Target: a DUF2442 domain-containing protein from Alphaproteobacteria, numbered from 1 along the chain shown: MIDVVKVLWVQPAGARRLRVRFSNGREGICDLSEMIGRDTPMLAPLADPGFFARAFVQMGTIAWPNGFDIDAIALHDEMLDAGRLEPALGGT
Starting binder: a nanobody, also numbered straight along its chain: QVQLVESGGGLVQAGGSLRLSCAASGRTSSRWGMAWFRQAPGKEREFVAAVRYRGRTIYADSVKGRFTISRDNAKNTVFLQMNSLKPEDTAVYYCAAQKLYVRSVSEEVYQYWGQGTQVTVSS

This is the structural model for those sequences.
Amino acid sequence: MIDVVKVLWVQPAGARRLRVRFSNGREGICDLSEMIGRDTPMLAPLADPGFFARAFVQMGTIAWPNGFDIDAIALHDEMLDAGRLEPALGGT
Amino acid sequence: QVQLVESGGGLVQAGGSLRLSCAASGRTSSRWGMAWFRQAPGKEREFVAAVRYRGRTIYADSVKGRFTISRDNAKNTVFLQMNSLKPEDTAVYYCAAQKLYVRSVSEEVYQYWGQGTQVTVSS
């Protein structure tokens, strides 16, 4: 049973992709192209690769300087279901 | 493709109650965020309530204690129980959904919208 999952680390892995490591030791690459491809005020800045690369960890989430952030638990479970996470290998 | 259909709107006297339903069709997931927004004539659309992944809820200050959002994942349905209704609650109520894993409740993060259902609260 996984009650809480936090993002420990995030690194750009392309213009619209991030490498993400979670507190349970799982790690993988997520593709945010679908999310970023929409022309909305909050999401439009992420279309710029320089701004996208400024993603950072805040309070266990992934955040951007404009206040946009991503729910760690939802992201983790979506990546797991899509087969985008490596098994927890020696994750202590 | 996702479609959202609201129901349950109508005319009610102040102090009364209504329960809105939003049925989602198409390929949806329990991980999607669902929300209610409302728009009174001549005003900007405003946030009312949201339910996020694993059931966390968020309410606008103007409706806290009176409105309750809930979710039935088995039926892909979101509800808004509205109690102690006031004339100021008169609006078209919209169901909205986001596939994004975001904490913001700004309308701009919601990808899918229903057609709206009218709620009229008479004094």

Both the structures and the effects described here are computed by a model, not measured, so read them as likely but unverified.

## Step 1: Y53K and Y101N

Two tyrosines of the starting binder change together: Y53, in CDR2, becomes lysine, and Y101, in CDR3, becomes asparagine. The model can't place the starting binder reliably on the target, so what either tyrosine touches is unknown. Both changes replace a large aromatic ring with something more polar.

The double change is less likely to bind, by the model, and the starting design remains the best design so far. The new version has no reliable placement either, so the contacts can't explain the drop or divide it between the two positions.

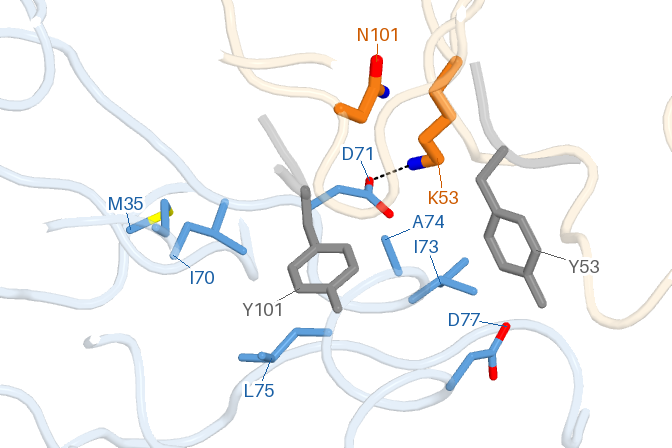
Y53K and Y101N in the binder, old side chains gray and new ones orange, near target residues (blue) including I70, D71, I73 and D77. Here and below, any dashes link polar atoms that lie close in one sampled model; the description keeps to bonds found in a majority of the models.

## Step 2: Y53H

Position 53 in CDR2 changes again, this time alone and to histidine, a smaller ring that can still form hydrogen bonds. The contacts of Y53 in the starting design are still unknown.

The model sees practically no difference, and the change is not kept. In the new model, H53 lies against the target's I73, A74 and D77 and hydrogen-bonds to D77. A polar aromatic ring probably suits this spot, where small nonpolar residues sit beside an acid.

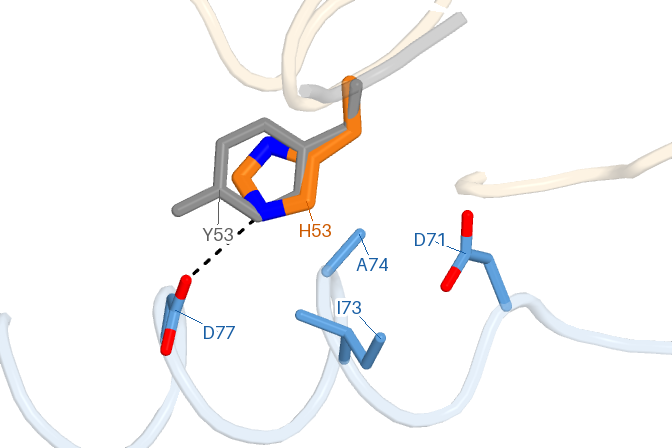
Y53H in the binder, beside target residues D71, I73, A74 and D77.

## Step 3: V102I

V102, in CDR3, becomes isoleucine, which is one carbon larger and just as nonpolar. What V102 touches in the starting design is also unclear.

This version is far more likely to bind, by the model, and becomes the best design so far. I102 now sits against the target's M35 and F68. The likely reason is that the extra carbon gives these two nonpolar side chains more greasy surface to cover, though there is no dependable earlier model to compare with.

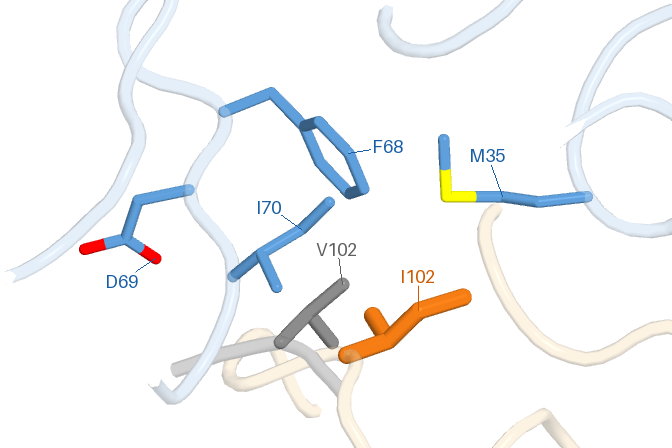
V102I in the binder, beside target residues M35, F68, D69 and I70.

## Step 4: R54S

R54, in CDR2, becomes serine. In the best design so far, which now carries I102, the arginine rests on the target's I2 and forms salt bridges with D3 and D77. Serine is short and uncharged.

The variant is predicted to bind far more weakly, so R54 stays. S54 makes only slight contact with D71 and I73. Y53 picks up a contact with I2, while K99 of the binder loses its salt bridge with the target's E78. Losing a positive charge that faces two acids probably accounts for much of the drop.

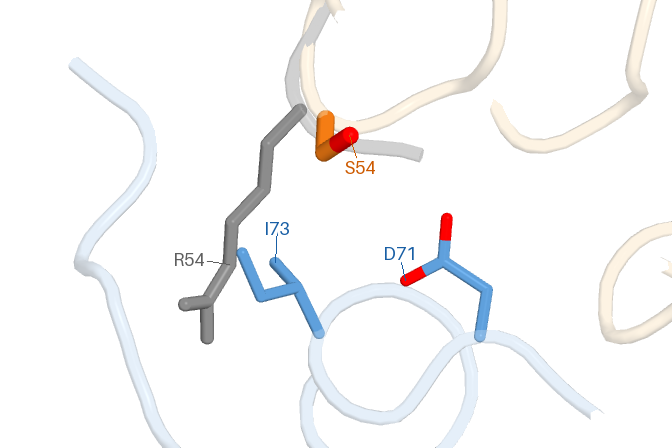
R54S, with the old binder laid onto the new pose, beside target residues D71 and I73.

## Step 5: Y53H and S104T

The histidine at position 53 returns, now in the improved design and together with S104T in CDR3. Y53 lies against the target's I73, A74 and D77 and hydrogen-bonds to D77. S104 has no lasting contact with the target.

Together, the two changes make binding far less likely, by the model, and neither is kept. H53 reproduces every contact of Y53, and T104 now touches M42. Elsewhere, K99 loses its salt bridge with E78, and Y101 loses L32 and I70. Position 53 looks little altered, but this pair alone can't show which change does the harm.

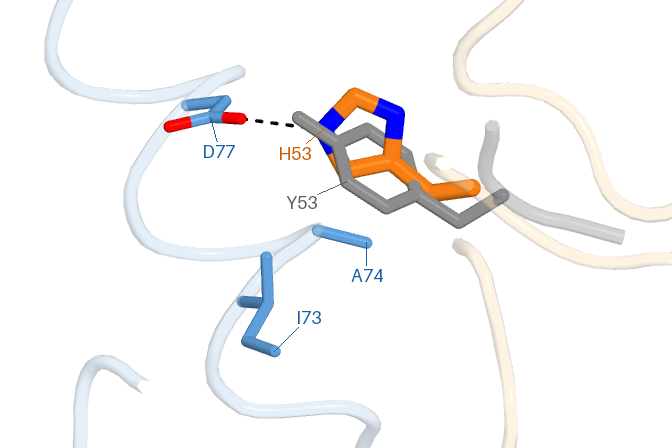
Y53H in the binder, beside target residues I73, A74 and D77.

## Step 6: I102T

I102, the CDR3 residue resting on the target's M35 and F68, becomes threonine, which is similarly branched but carries a hydroxyl.

Predicted binding falls sharply, and isoleucine stays. T102 still touches F68 and hydrogen-bonds to D69, both to its backbone and to its side chain, but it no longer reaches M35. The new hydrogen bonds evidently don't make up for the loss, perhaps because this spot rewards nonpolar surface more than polarity.

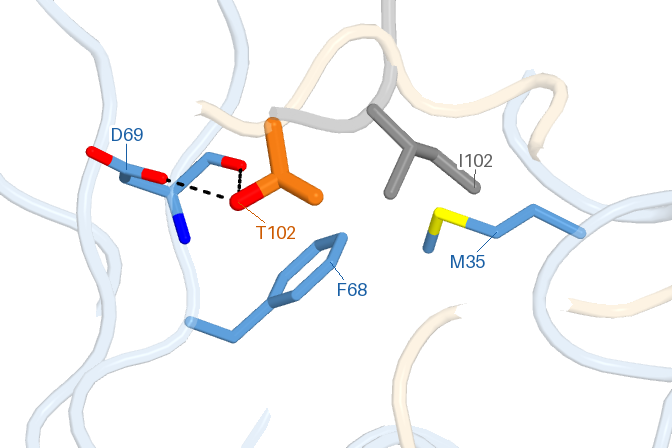
I102T in the binder, beside target residues M35, F68 and D69.

## Step 7: R103K

R103, in CDR3, becomes lysine, which keeps the positive charge. The arginine lies along the target's T61, D69, I70 and D71 and forms salt bridges with both aspartates.

The model rates this version far less likely to bind, and R103 stays. K103 remains close to D69, I70 and D71 and gains a backbone-to-backbone hydrogen bond with D69, yet both salt bridges are gone. Charge alone seems not to be enough here; arginine's broader charged group may engage the two acids better.

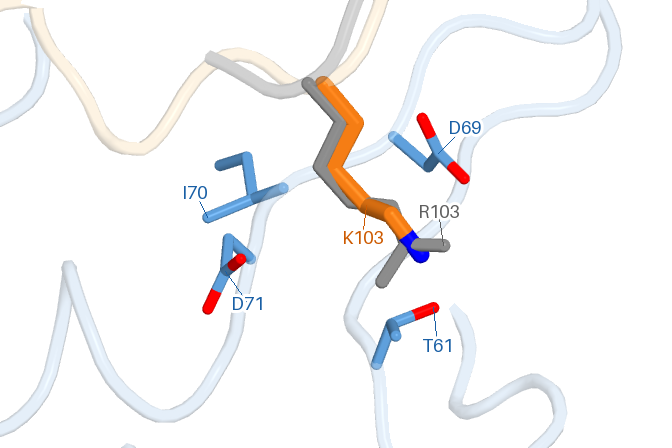
R103K in the binder, beside target residues T61, D69, I70 and D71.

## Step 8: I102N and Q111W

Two CDR3 changes come together. I102, against the target's M35 and F68, becomes asparagine. Q111, which rests on the target's R38, becomes tryptophan.

The pair is predicted to bind far more weakly, and the best design so far is unchanged. N102 keeps F68 and hydrogen-bonds to the backbone of D69, but loses M35. W111 touches both M35 and R38, while Y101 loses L32, I70 and L75. A polar side chain at 102 again goes with a large drop, although the tryptophan may share the blame.

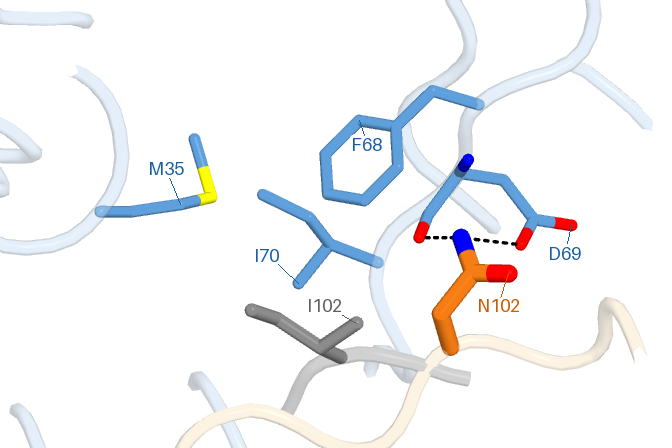
I102N in the binder, beside target residues M35, F68, D69 and I70.

## Step 9: Y101F and Y110F

Two CDR3 tyrosines become phenylalanine, each losing just its hydroxyl. Y101 lies against the target's L32, I70, A74, L75 and E78, and its backbone hydrogen-bonds with the backbone of D71. Y110 has no lasting contact with the target.

Binding becomes far less likely, by the model, and both tyrosines stay. F101 keeps the backbone bond to D71 but none of the side-chain contacts, and F110 merely grazes T40. Position 101 is the likelier source of the loss, though the pair doesn't prove it.

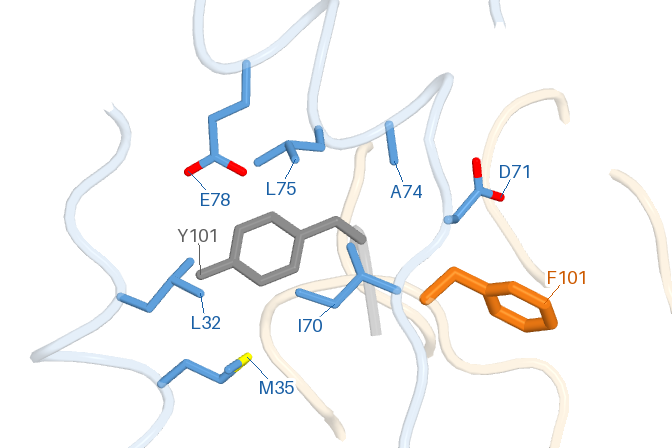
Y101F in the binder, beside target residues including L32, I70, D71, L75 and E78.

## Step 10: R54S and Y101H

R54S is tried again, now with Y101H. As before, R54 touches I2 and pairs with D3 and D77, while Y101 covers L32, I70, A74, L75 and E78.

The result is a predicted large loss of binding, and neither change is kept. S54 only brushes I73. H101 keeps its backbone bond to D71, touches D71 and A74, and hydrogen-bonds to E78, but loses L32, I70 and L75. Since R54S alone was already costly, this step can't tell how much the histidine matters.

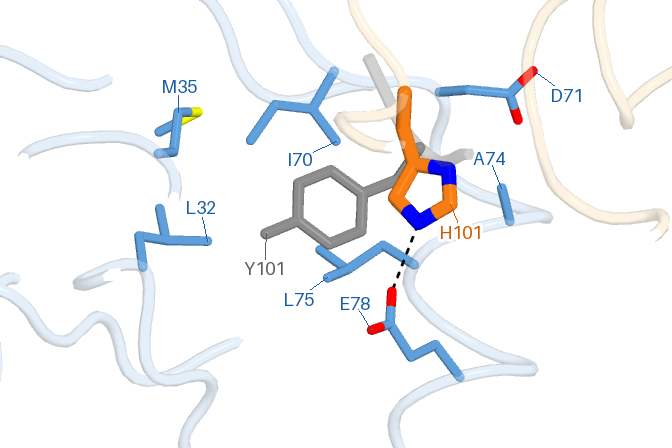
Y101H in the binder, beside target residues including L32, I70, D71, A74 and E78.

## Step 11: R103N

R103, with its salt bridges to the target's D69 and D71, becomes asparagine, which is shorter, polar and uncharged.

This change, too, makes binding far less likely, by the model, so the arginine stays. N103 touches and hydrogen-bonds to D69 but loses T61, I70 and D71. Nearby, I102 loses M35 and Y101 loses L32. A neutral side chain probably can't replace a positive charge between two acids.

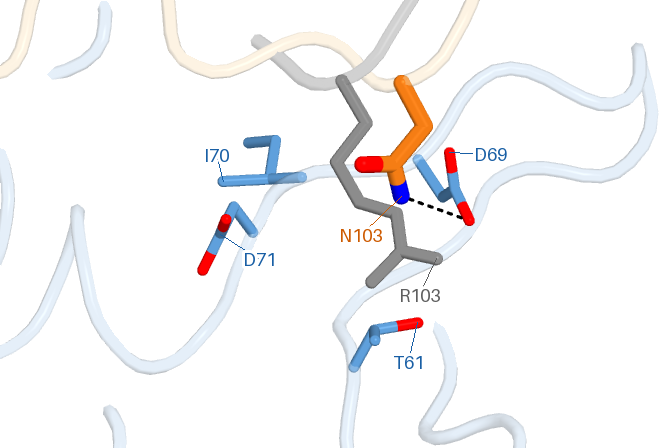
R103N in the binder, beside target residues T61, D69, I70 and D71.

## Step 12: Y101F

Y101F now comes alone, so its effect can be read separately from Y110F. The tyrosine's contacts are those already described: L32, I70, A74, L75 and E78, plus the backbone bond with D71.

By itself, the change is predicted to weaken binding greatly, and Y101 stays. F101 keeps A74, L75, E78 and the backbone bond, but loses L32 and I70. The hydroxyl is the only chemical difference, so it seems to matter, yet the model shows no hydrogen bond from it to the target. The size of the drop is therefore not fully explained.

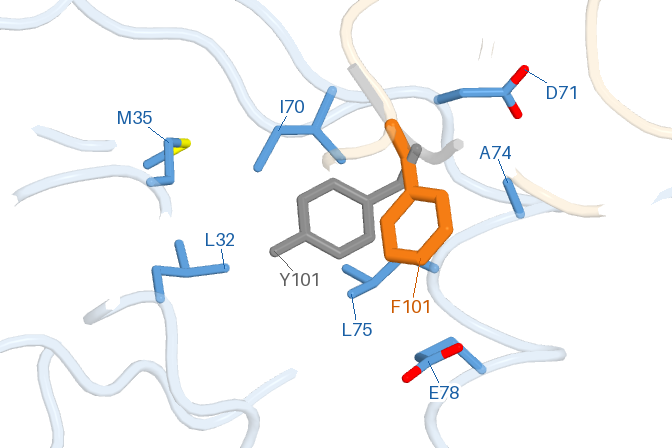
Y101F in the binder, beside target residues including L32, I70, D71, A74 and L75.

## Step 13: Y53H and K99R

Y53H returns with a new partner, K99R in CDR3. Y53 touches I73, A74 and D77 and hydrogen-bonds to D77; K99 forms salt bridges with the target's E34 and E78. Lysine to arginine keeps the positive charge.

The pair is more likely to bind, by the model, and both changes are carried forward. H53 and R99 keep the contacts of the residues they replace. R54 gains a hydrogen bond to the backbone of D3, and the backbone of V109 gains one to R38. Arginine's larger charged group may suit the two glutamates, but the pair doesn't isolate its effect.

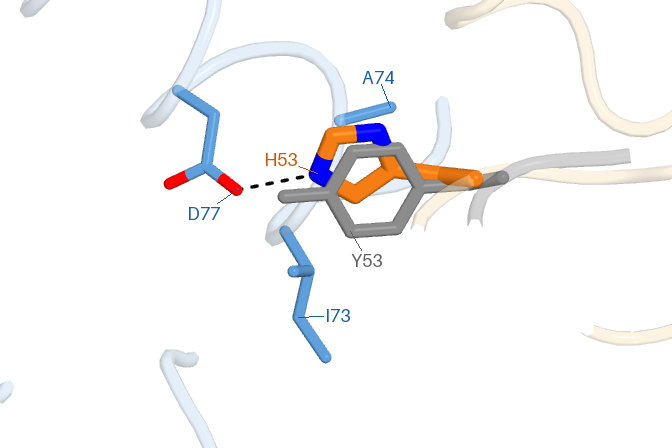
Y53H in the binder, beside target residues I73, A74 and D77.

## Step 14: R31K

R31, in CDR1, becomes lysine. In the best design so far, the arginine forms a salt bridge with the target's D81.

Predicted binding is essentially unchanged, and R31 stays. K31 rests against E78 instead of pairing with D81. Either positive side chain probably suits this acidic edge.

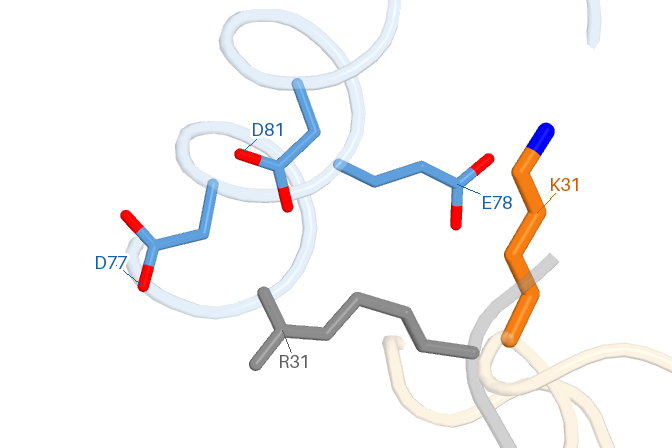
R31K in the binder, beside target residues D77, E78 and D81.

## Step 15: Y101I and S104T

Y101, with its broad contacts on L32, I70, A74, L75 and E78, becomes isoleucine, which is nonpolar but has no ring. S104, which just grazes M42, becomes threonine.

The model makes this pair far less likely to bind, and neither change is kept. It also can't place the variant reliably, so no new contacts can be read. Losing the aromatic ring is a plausible cause, but S104T came with it.

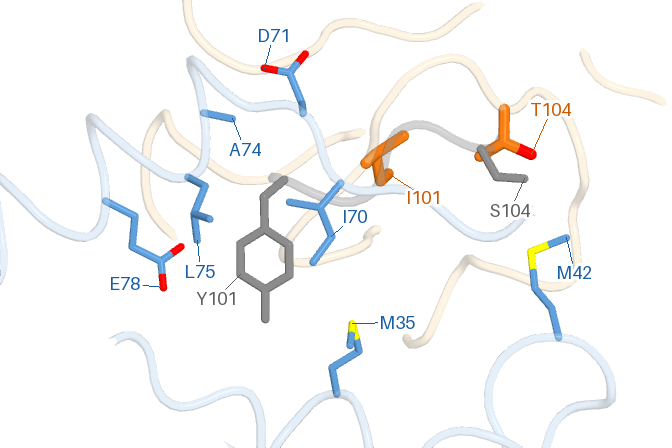
Y101I and S104T, with the variant laid onto the earlier design's pose, beside target residues including M42, I70, D71 and L75.

## Step 16: S30M and E108D

S30, in CDR1, has no lasting contact with the target and becomes methionine. E108, in CDR3, touches P41 and M42 and its side chain hydrogen-bonds to the backbone of M42; it becomes aspartate, one carbon shorter with the same charge.

The two versions come out about level, and neither change is kept. M30 still finds no steady contact. D108 touches T40 and P41, while its backbone hydrogen-bonds to R38 and T40. The new contacts may offset those lost.

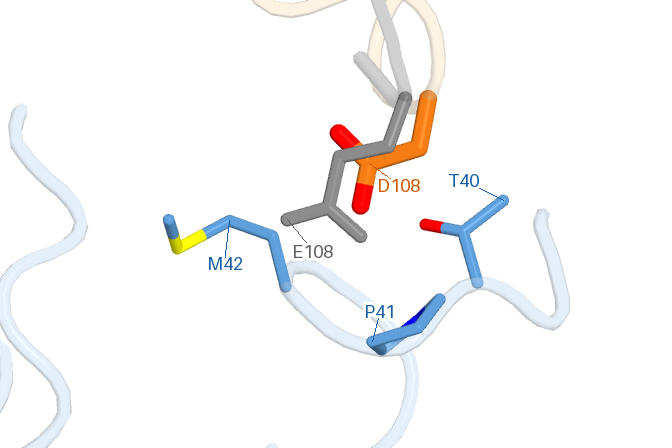
E108D in the binder, beside target residues T40, P41 and M42.

## Step 17: V109L

V109, late in CDR3, becomes leucine, a longer nonpolar side chain. The valine's contact is a hydrogen bond from its backbone to the target's R38.

This version is predicted to bind more tightly and becomes the best design so far. L109 keeps the backbone bond and now also covers M42 and L43. The extra nonpolar reach probably helps. H53 meanwhile shifts its hydrogen bond from D77 to D71.

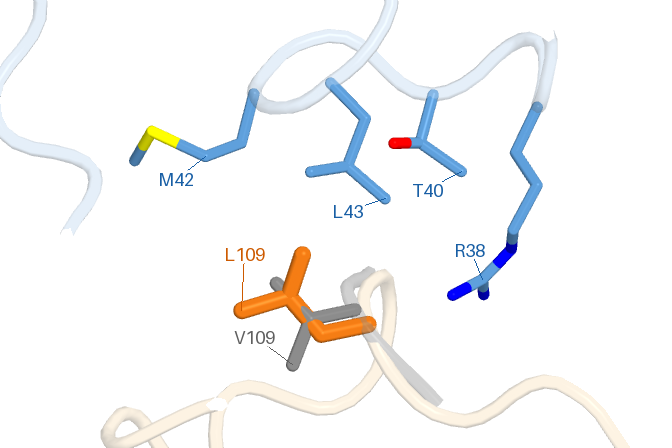
V109L in the binder, beside target residues R38, T40, M42 and L43.

## Step 18: S104T

S104T, earlier seen only in pairs, is now tested alone. S104 has no lasting contact with the target; threonine adds a methyl group and keeps the hydroxyl.

The change is less likely to bind, by the model, and serine stays. Yet T104 touches M42 and forms several hydrogen bonds with D69, so the contacts don't explain the loss.

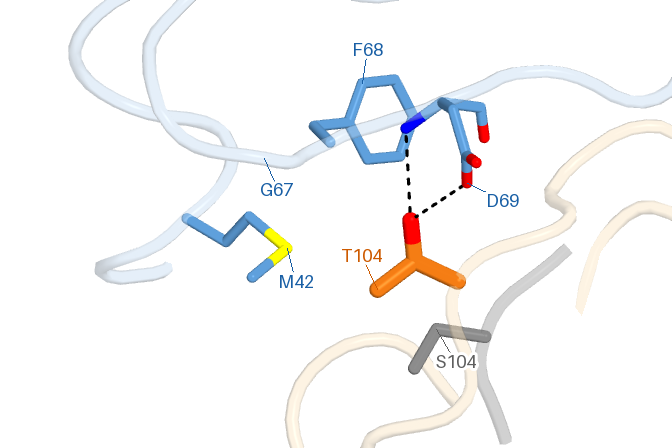
S104T in the binder, beside target residues M42, G67, F68 and D69.

## The final design

The best design overall is the one from step 17, with Y53H, K99R, V102I and V109L. By the model, it is far more likely to bind than the starting binder: QVQLVESGGGLVQAGGSLRLSCAASGRTSSRWGMAWFRQAPGKEREFVAAVRHRGRTIYADSVKGRFTISRDNAKNTVFLQMNSLKPEDTAVYYCAAQRLYIRSVSEELYQYWGQGTQVTVSS

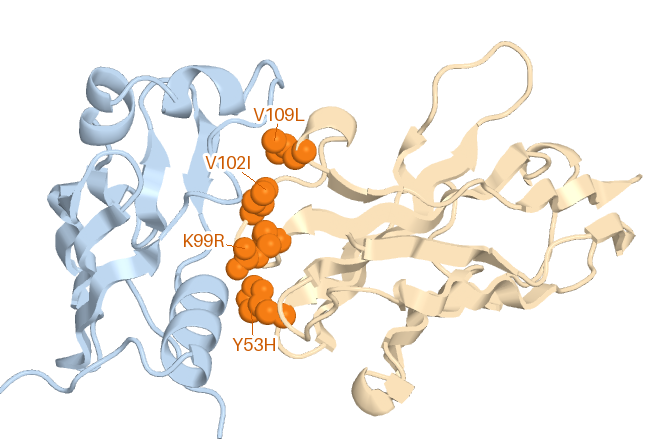
The whole final complex, target pale blue and binder pale orange, with the side chains that differ from the start as orange spheres.

## What this target wants from a binder

The predictions favor positive side chains facing the target's many acids. Arginine at 54 reaches D77 and D3, and at 103 it pairs with D69; serine at 54, and lysine or asparagine at 103, each cost a great deal alone. Position 99 wants a positive charge near E34 and E78, with arginine perhaps better than lysine, though it was tested only alongside Y53H. At 31, arginine and lysine do equally well.

Between the charges, the target wants nonpolar cover. Isoleucine at 102 suits M35 and F68; valine and threonine are clearly poorer, and asparagine did badly in a pair. Leucine at 109 beats valine by reaching M42 and L43.

Keep tyrosine at 101, against L32, I70, A74, L75 and E78. Even phenylalanine alone is costly, and every other replacement fared poorly, though always in a pair. Position 53 accepts tyrosine or histidine; lysine there was tried only in a losing pair.

Avoid threonine at 104, despite the contacts it gains. New hydrogen bonds alone are a poor guide here: several losing variants gained them while giving up a salt bridge or nonpolar cover.